# Shaping a nanobody against a bacterial ABM domain-containing protein

The starting design is a nanobody that rests all three CDR loops on its target, a bacterial ABM domain-containing protein. Every structure and effect on binding described here is a computer prediction, not a measurement.

Target sequence: MPENLTVIAHLRAKPGQETALRDALTALVEPTLREPGCIAYDLHVAVDEAGSFHFHEVWRGPDEHAANLQRPHLRAFLAQADDLLDGDIHVNLLRRLAPVT

Starting nanobody: QVQLVESGGSLVQPGGSLRLSCAASGRTFILYAIGWFRQAPGKEREFVAAISLLAGTTNYADSAKGRFTLSRDNTKNTVYLQMNSLKPDDTAVYYCAALLGAEDTSRAEDYDYWGQGTQVTVSS

This is the structural model for those sequences.
């Protein structure tokens, strides 16, 4: 089985920007799902914090994830980051250990 | 959105060592690759080395392999270029630059943000 790349990204909205950030992140989902090598791109909000969002992403490999960072829709979002985000994006690159195929 | 400041350029003797720093500011710094480029008088800007901050993947020009080493401190948003065994041919202004993701980090024209440069002089 080819080894997929799992990515967990955490983004937190500035106070008062929770809805704006949610809308901006939601707009990334459909275009990203159409990218070559995107297997999953799931957006979550924290149960106890309305402005705390996580992406759970699965990519065919690291090259496809790197290409995602160059897409116009992702670049357009990142241009808004100073207005929307509280602090930095936190990202973990993971290799899935279970379940195995 | 990303600002870059180089430091550490100096005059050194051949065979000497020098460490350059590239300090970055910006909210999404971890998503970038940081590249070092250099430009000697009368020459085109050339690739030296780059590091992807998220994956830690490095790429070195042939002229840098074995002599230069990249490292990063993501808590300080800083990349370091350790240059050993310096030669007069290494004399140049060294620039750091930031590129938002890419398979090929060696092309200067792809980089979005650039520092102002720091002078390295290797003189006998």
């Amino acid at each position: 089985m080819p080894e997929n790349l799992t990515v967990i990204a955490h983004l937190r909205a500035k106070p008062g920007q929770e809805t704006a950030l949610r809308d901006a992140l939601t707009a990334l989902v459909e275009p990203t799902l159409r990218e070559p090598g995107c297997i999953a791109y799931d957006l979550h909000v924290a149960v106890d914090e309305a402005g705390s969002f996580h992406f759970h992403e699965v990519w065919r490999g690291p090259d496809e994830h790197a290409a995602n960072l160059q897409r116009p829709h992702l670049r357009a979002f990142l241009a808004q980051a100073d207005d929307l985000l509280d602090g930095d994006i936190h990202v973990n690159l993971l290799r899935r250990l279970a379940p195995v195929t | 959105q990303v600002q870059l400041v180089e430091s550490g350029g100096s005059l050194v003797q051949p065979g000497g060592s020098l460490r350059l720093s590239c300090a970055a500011s910006g909210r999404t710094f971890i998503l970038y690759a940081i590249g070092w480029f250099r430009q000697a008088p009368g020459k085109e800007r050339e690739f030296v080395a780059a590091i992807s901050l998220l994956a830690g993947t490095t790429n070195y020009a042939d002229s840098a392999k074995g002599r230069f080493t990249l490292s990063r401190d993501n808590t300080k948003n800083t990349v370091y270029l350790q240059m050993n065994s310096l030669k007069p041919d290494d004399t140049a202004v060294y620039y750091c630059a930031a590129l938002l993701g890419a398979e090929d980090t060696s092309r200067a024209e792809d980089y979005d943000y650039w520092g102002q440069g720091t002078q390295v002089t290797v003189s006998s």

Residues are numbered sequentially along each chain, not by an antibody scheme.

In CDR1, Arg27 forms a salt bridge with target Asp82 and a hydrogen bond to the backbone of target Leu85, though it lies near the target's positive Lys14. Binder Thr28 rests against target Leu78 and Ile89, and binder Leu31 also meets Leu78. In CDR2, Leu54 covers the target's strand residues Val91 and Leu93.

In CDR3, Leu100 lies against target Leu69, Arg75 and Leu78, and the Gly101 backbone hydrogen-bonds to target Gln70. Binder Asp112 pairs with target Arg75, while binder Glu103 sits near a like charge, target Asp63. This design is the first lead.

## 1. Positions 54 and 100

With isoleucine in place of Leu54 and phenylalanine in place of Leu100, the variant ranks far lower than the starting design. It cannot be placed reliably on the target. Both leucines occupy largely hydrophobic patches, where earlier branching or a rigid ring may fit poorly, but their effects cannot be separated.

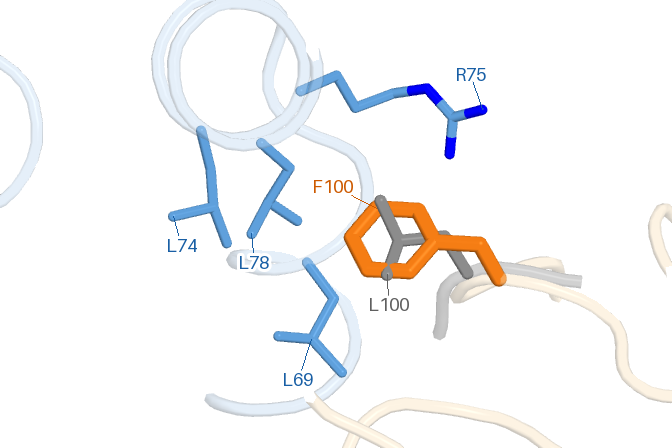
Phenylalanine (orange) in place of Leu100 (gray), with target Leu69, Leu74, Arg75 and Leu78 (blue). Only one of the repeated predictions is pictured each time, with dashes for its possible hydrogen bonds; the discussion ignores those that don't recur across predictions.

## 2. Position 52

Arginine in place of Ser52 in CDR2 is predicted to strengthen binding, and this variant becomes the current lead. Neither residue holds a steady target contact. Elsewhere, binder Gln1 gains a hydrogen bond to the backbone of target Ala79, and binder Gly101 loses its bond to target Gln70. These contacts do not readily explain the gain.

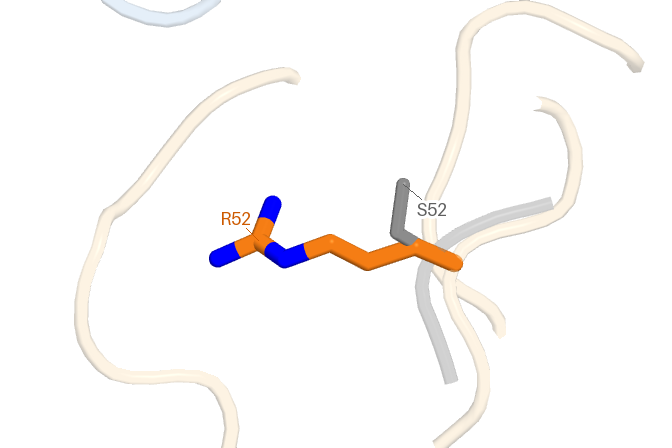
Arginine in place of Ser52, with no target residue near enough to show.

## 3. Positions 100, 101 and 112

CDR3 receives glutamine in place of Leu100, serine in place of Gly101 and tryptophan in place of Asp112. Predicted binding weakens sharply, and no dependable pose emerges. Glutamine puts a polar group where leucine meets target Leu69 and Leu78, and tryptophan cannot keep the salt bridge to target Arg75. Either could be costly, as could losing glycine's flexibility.

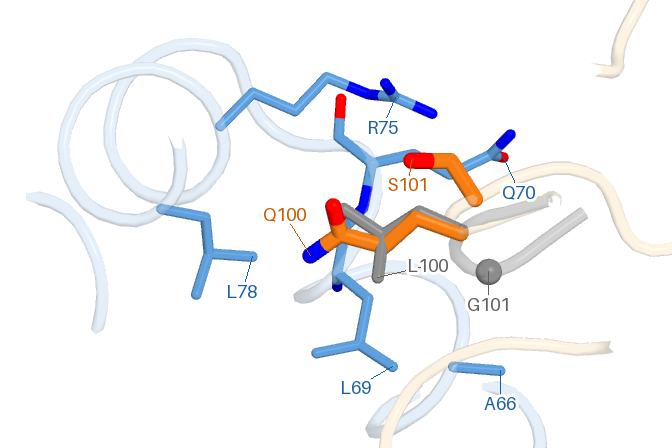
Glutamine in place of Leu100 and serine in place of Gly101, overlaid on the earlier pose beside target Leu69, Gln70, Arg75 and Leu78.

## 4. Positions 28, 31 and 54

This variant carries asparagine in place of Thr28, valine in place of Leu31 and aspartate in place of Leu54. It ranks far below the current lead, and its position on the target is uncertain. Aspartate would bring charge against target Val91 and Leu93, while valine may fall short of target Leu69 and Leu78. No single substitution can be blamed.

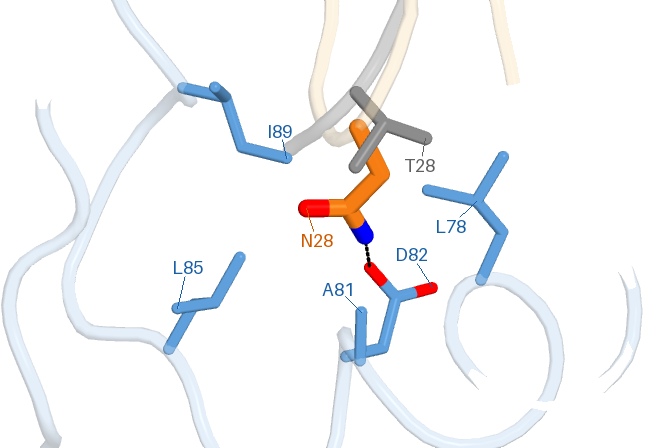
Asparagine in place of Thr28, near target Leu78, Asp82, Leu85 and Ile89.

## 5. Positions 28 and 55

Asparagine in place of Thr28, now with tyrosine in place of Ala55, ranks higher, and both are carried forward. Asn28 gives up threonine's contact with target Leu78 but lies against the target loop at Asp88 and Ile89, hydrogen-bonding to both.

Where alanine has no lasting contact, Tyr55 reaches target Pro62, Ala66 and Leu93, and hydrogen-bonds to target His65 and the Ala66 backbone. A ring tipped with a hydroxyl suits such a mixed surface, although this variant does not isolate its contribution. Binder Arg52 also gains a salt bridge to target Asp63, while binder Gln1 loses its hydrogen bond.

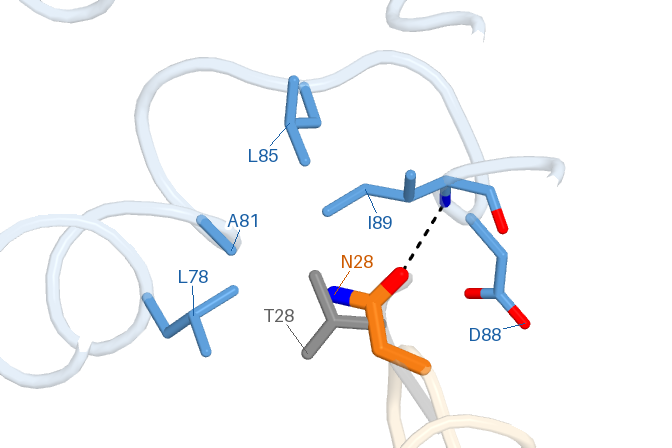
Asparagine in place of Thr28, near target Leu78, Asp88 and Ile89.

## 6. Positions 31 and 103

Lysine in place of Leu31 and arginine in place of Glu103 are together predicted to weaken binding greatly. There is no trustworthy pose to inspect. Arginine should complement nearby target Asp63, so suspicion falls on lysine, which would bring charge against target Leu69 and Leu78.

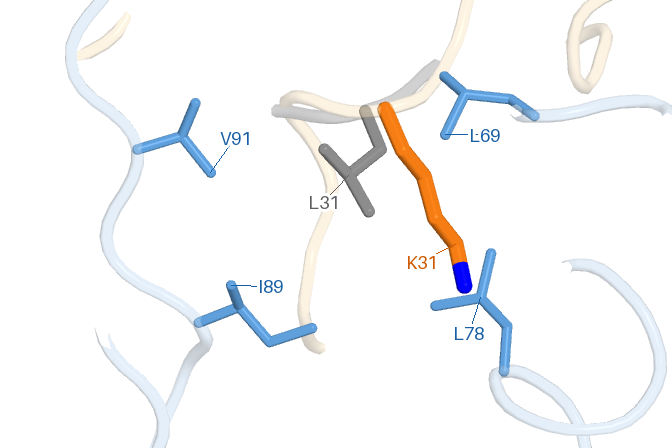
Lysine in place of Leu31, with target Leu69, Leu78, Ile89 and Val91.

## 7. Positions 29 and 55

With tyrosine in place of Phe29 and valine in place of Tyr55, the design ranks much lower and finds no reliable placement. Binder Phe29 only grazes target Asp88, though it may help shape CDR1. Valine lacks both the reach and the hydroxyl of Tyr55, a plausible source of the loss.

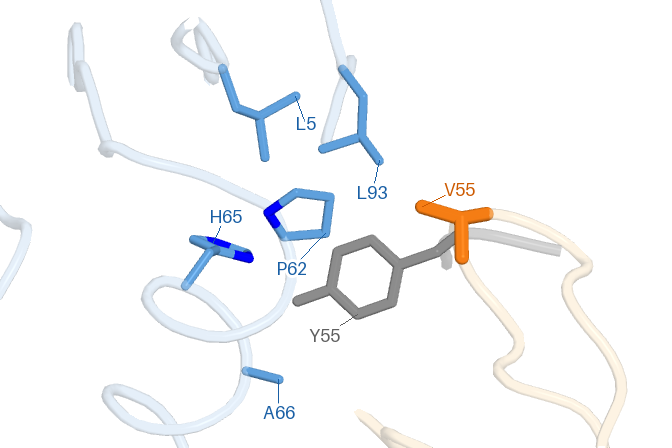
Valine in place of Tyr55, overlaid on the earlier pose beside target Pro62, His65, Ala66 and Leu93.

## 8. Positions 54, 101 and 103

The substitutions are histidine in place of Leu54, isoleucine in place of Gly101 and aspartate in place of Glu103. The variant ranks far lower, with its pose unresolved. Histidine adds polarity opposite target Val91 and Leu93, isoleucine may crowd target Ala66 and Leu69, and aspartate keeps a negative charge near target Asp63.

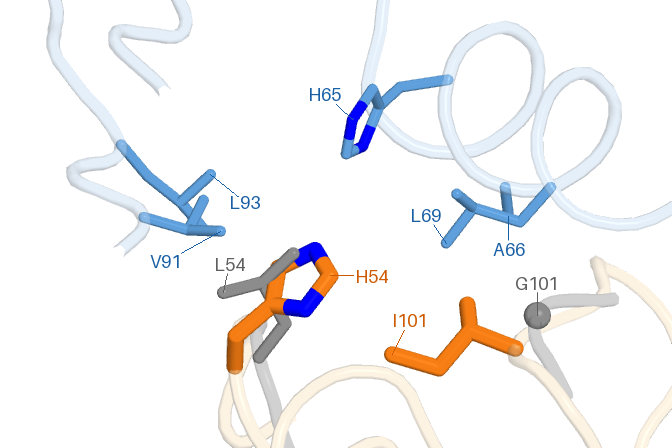
Histidine in place of Leu54 and isoleucine in place of Gly101, with target Ala66, Leu69, Val91 and Leu93.

## 9. Positions 29, 55 and 101

Leucine in place of Phe29, phenylalanine in place of Tyr55 and leucine in place of Gly101 greatly weaken predicted binding. The complex is too uncertain to supply new contacts. Phenylalanine keeps the ring but lacks tyrosine's hydroxyl for bonding to the target helix. Added bulk at binder position 101 or a reshaped CDR1 could matter as much.

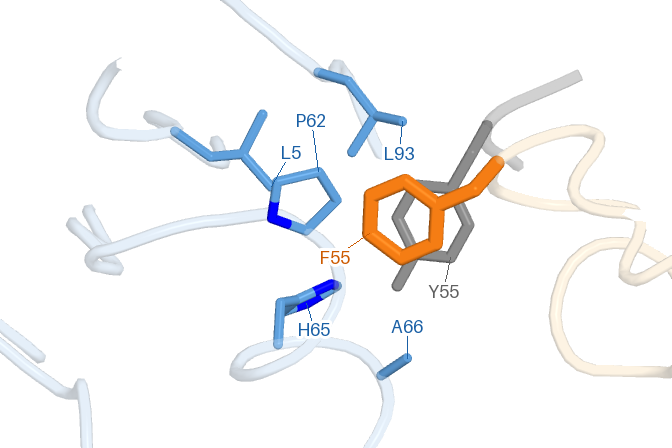
Phenylalanine in place of Tyr55, with target Pro62, His65, Ala66 and Leu93.

## 10. Position 28

Lysine in place of Asn28 ranks lower than the current lead. It gains a salt bridge with target Asp82 and contact with Leu78, but loses the packing against target Asp88 and the hydrogen bond to the Ile89 backbone. A short amide fitted to this loop appears to be worth more than an added charge pair.

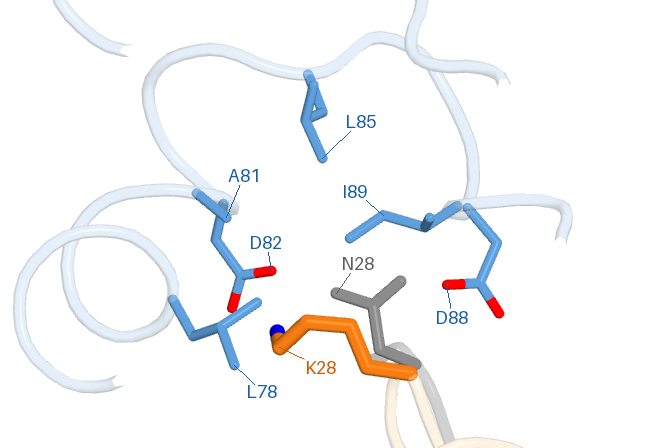
Lysine in place of Asn28, with target Leu78, Asp82, Asp88 and Ile89.

## 11. Position 102

Tyrosine in place of Ala102 is predicted to weaken binding. Alanine shares a main-chain hydrogen bond with target Ala66, whereas tyrosine leans on target Gln70 instead. Neighbouring Glu103 in the binder also loses contact with target Asp63, suggesting that the large ring displaces this stretch of CDR3.

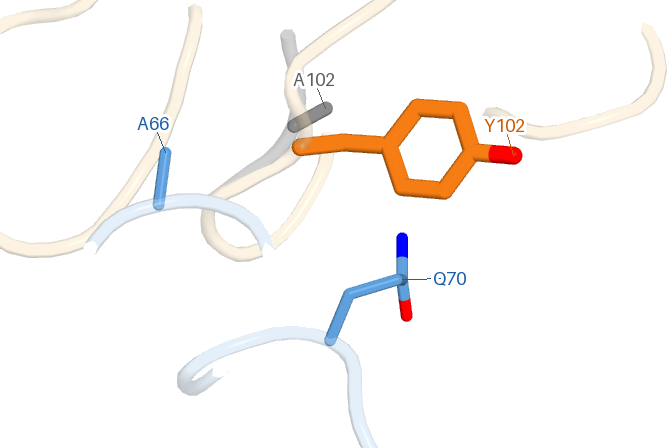
Tyrosine in place of Ala102, with target Ala66 and Gln70.

## 12. Positions 99, 100 and 102

CDR3 takes threonine in place of Leu99, valine in place of Leu100 and leucine in place of Ala102. The variant ranks higher and becomes the current lead. Thr99 hydrogen-bonds to target Gln70, which Leu99 only brushes. Val100 keeps the contact with target Leu78, adds Leu69, and bonds to Gln70 through its own backbone.

In exchange, Leu102 loses alanine's bond to target Ala66, and binder Leu31 leaves target Leu69. Binder Glu103 picks up target Ala67. Better engagement of Gln70 may outweigh the losses, but the credit belongs to the set.

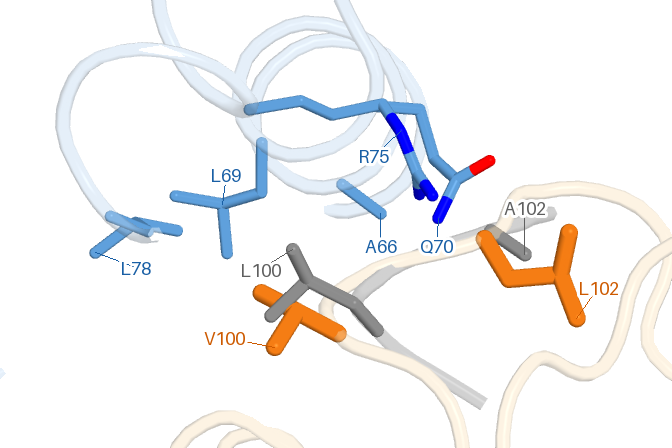
Valine in place of Leu100 and leucine in place of Ala102, with target Ala66, Leu69, Gln70 and Leu78.

## 13. Positions 100, 102 and 103

Leucine in place of Val100 and alanine in place of Leu102, both reversions, come with serine in place of Glu103. The result ranks lower. Leu100 loses target Leu69, Ala102 touches the target as lightly as leucine does, and Ser103 sheds the like charge near target Asp63 but loses target Ala67. Reduced packing may explain the decline.

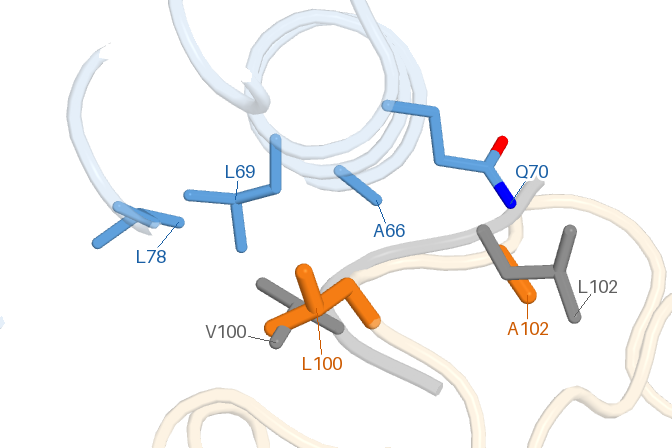
Leucine in place of Val100 and alanine in place of Leu102, with target Ala66, Leu69, Gln70 and Leu78.

## 14. Position 55

Leucine in place of Tyr55 weakens predicted binding by a wide margin. It still meets target Pro62 and Leu93, but the packing and hydrogen bonds with target His65 and Ala66 disappear. Because this substitution stands alone, it is good evidence that a hydrophobic side chain like leucine is not enough here.

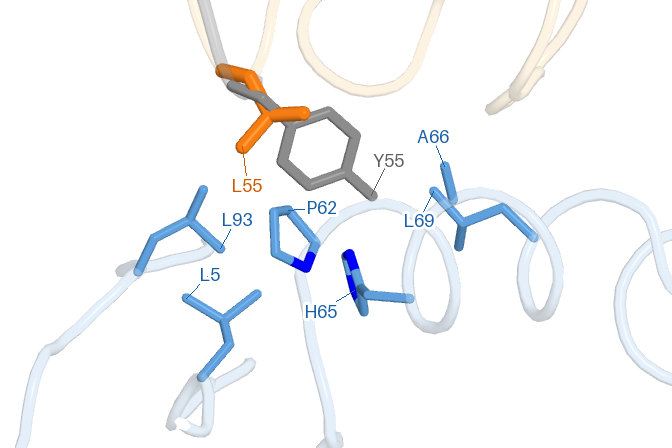
Leucine in place of Tyr55, with target Pro62, His65, Ala66 and Leu93.

## 15. Positions 33, 103 and 105

With threonine in place of Ala33, arginine in place of Glu103 and valine in place of Thr105, the variant ranks higher and takes over as the current lead. Binder positions 33 and 105 have no stable target contact before or after. Arg103 gives up target Ala67 but turns a like-charge encounter into salt bridges with target Asp63 and Glu64. This charge reversal is the likeliest explanation, although it is not tested alone, and in variant 6 it accompanies Lys31 in a steep loss.

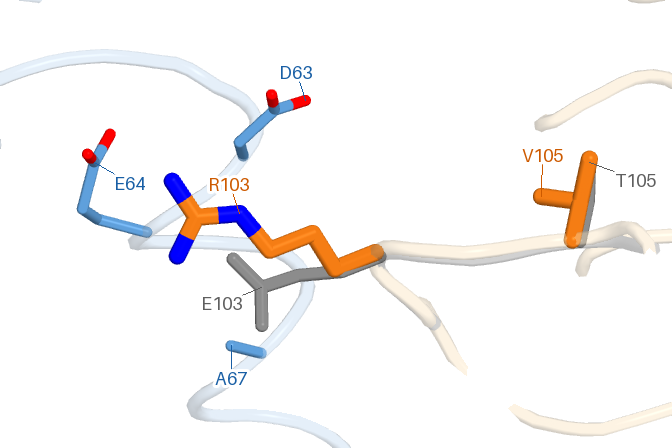
Arginine in place of Glu103 and valine in place of Thr105, with target Asp63, Glu64 and Ala67.

## 16. Positions 54 and 101

Valine in place of Leu54, together with serine in place of Gly101, ranks far lower. Val54 still meets target Val91 and Leu93. Ser101 makes more contact than glycine, resting on target Ala66 and bonding through its backbone to target Gln70.

However, binder Leu102 loses a main-chain bond to target Ala66 that it has in the current lead, and binder Arg103 loses its bridge to target Glu64. CDR3 may have shifted, but these mixed changes do not fully explain so large a drop.

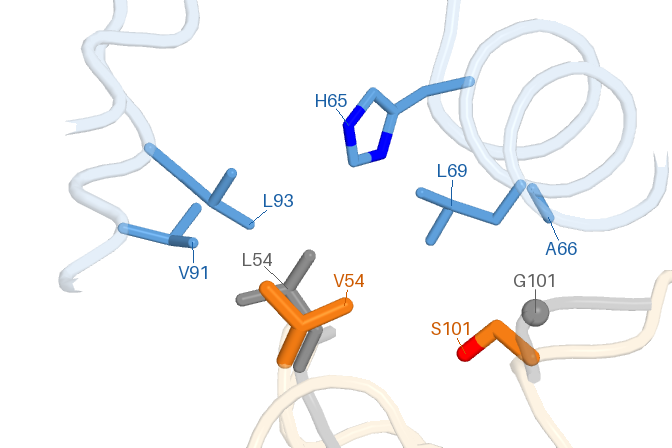
Valine in place of Leu54 and serine in place of Gly101, with target Ala66, Leu69, Val91 and Leu93.

## What this target wants from a binder

Variant 15 is the best design overall. It ranks far higher than the start, and its interface is predicted with confidence.

Final sequence: QVQLVESGGSLVQPGGSLRLSCAASGRNFILYTIGWFRQAPGKEREFVAAIRLLYGTTNYADSAKGRFTLSRDNTKNTVYLQMNSLKPDDTAVYYCAATVGLRDVSRAEDYDYWGQGTQVTVSS

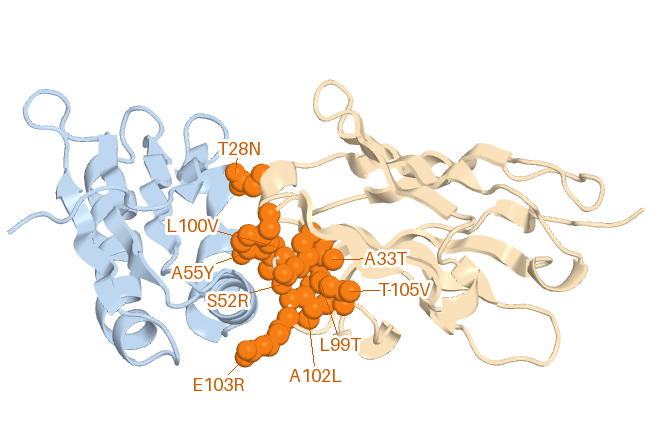
The final complex, with the target in pale blue, the binder in pale orange and side chains changed from the start as orange spheres.

The predictions favor an aliphatic centre: binder Leu31 and Val100 over the target's Leu69 and Leu78 patch, and binder Leu54 on target Val91 and Leu93. Beside it, they favor tyrosine at binder position 55, bonding to target His65 and Ala66, and asparagine at 28, against target Asp88 and Ile89. Single substitutions support both of these choices.

Around the edge, the favored design matches polarity and charge. Its Arg52 and Arg103 face the target's acidic Asp63 and Glu64 patch, Arg27 pairs with target Asp82 and Asp88, Asp112 pairs with target Arg75, and Thr99 bonds to target Gln70.

The predictions argue against leucine at binder position 55, lysine at 28 and tyrosine at 102. They also favor leaving Leu31, Leu54 and Gly101 alone: every variant that replaces one ranks far lower, though always alongside other substitutions.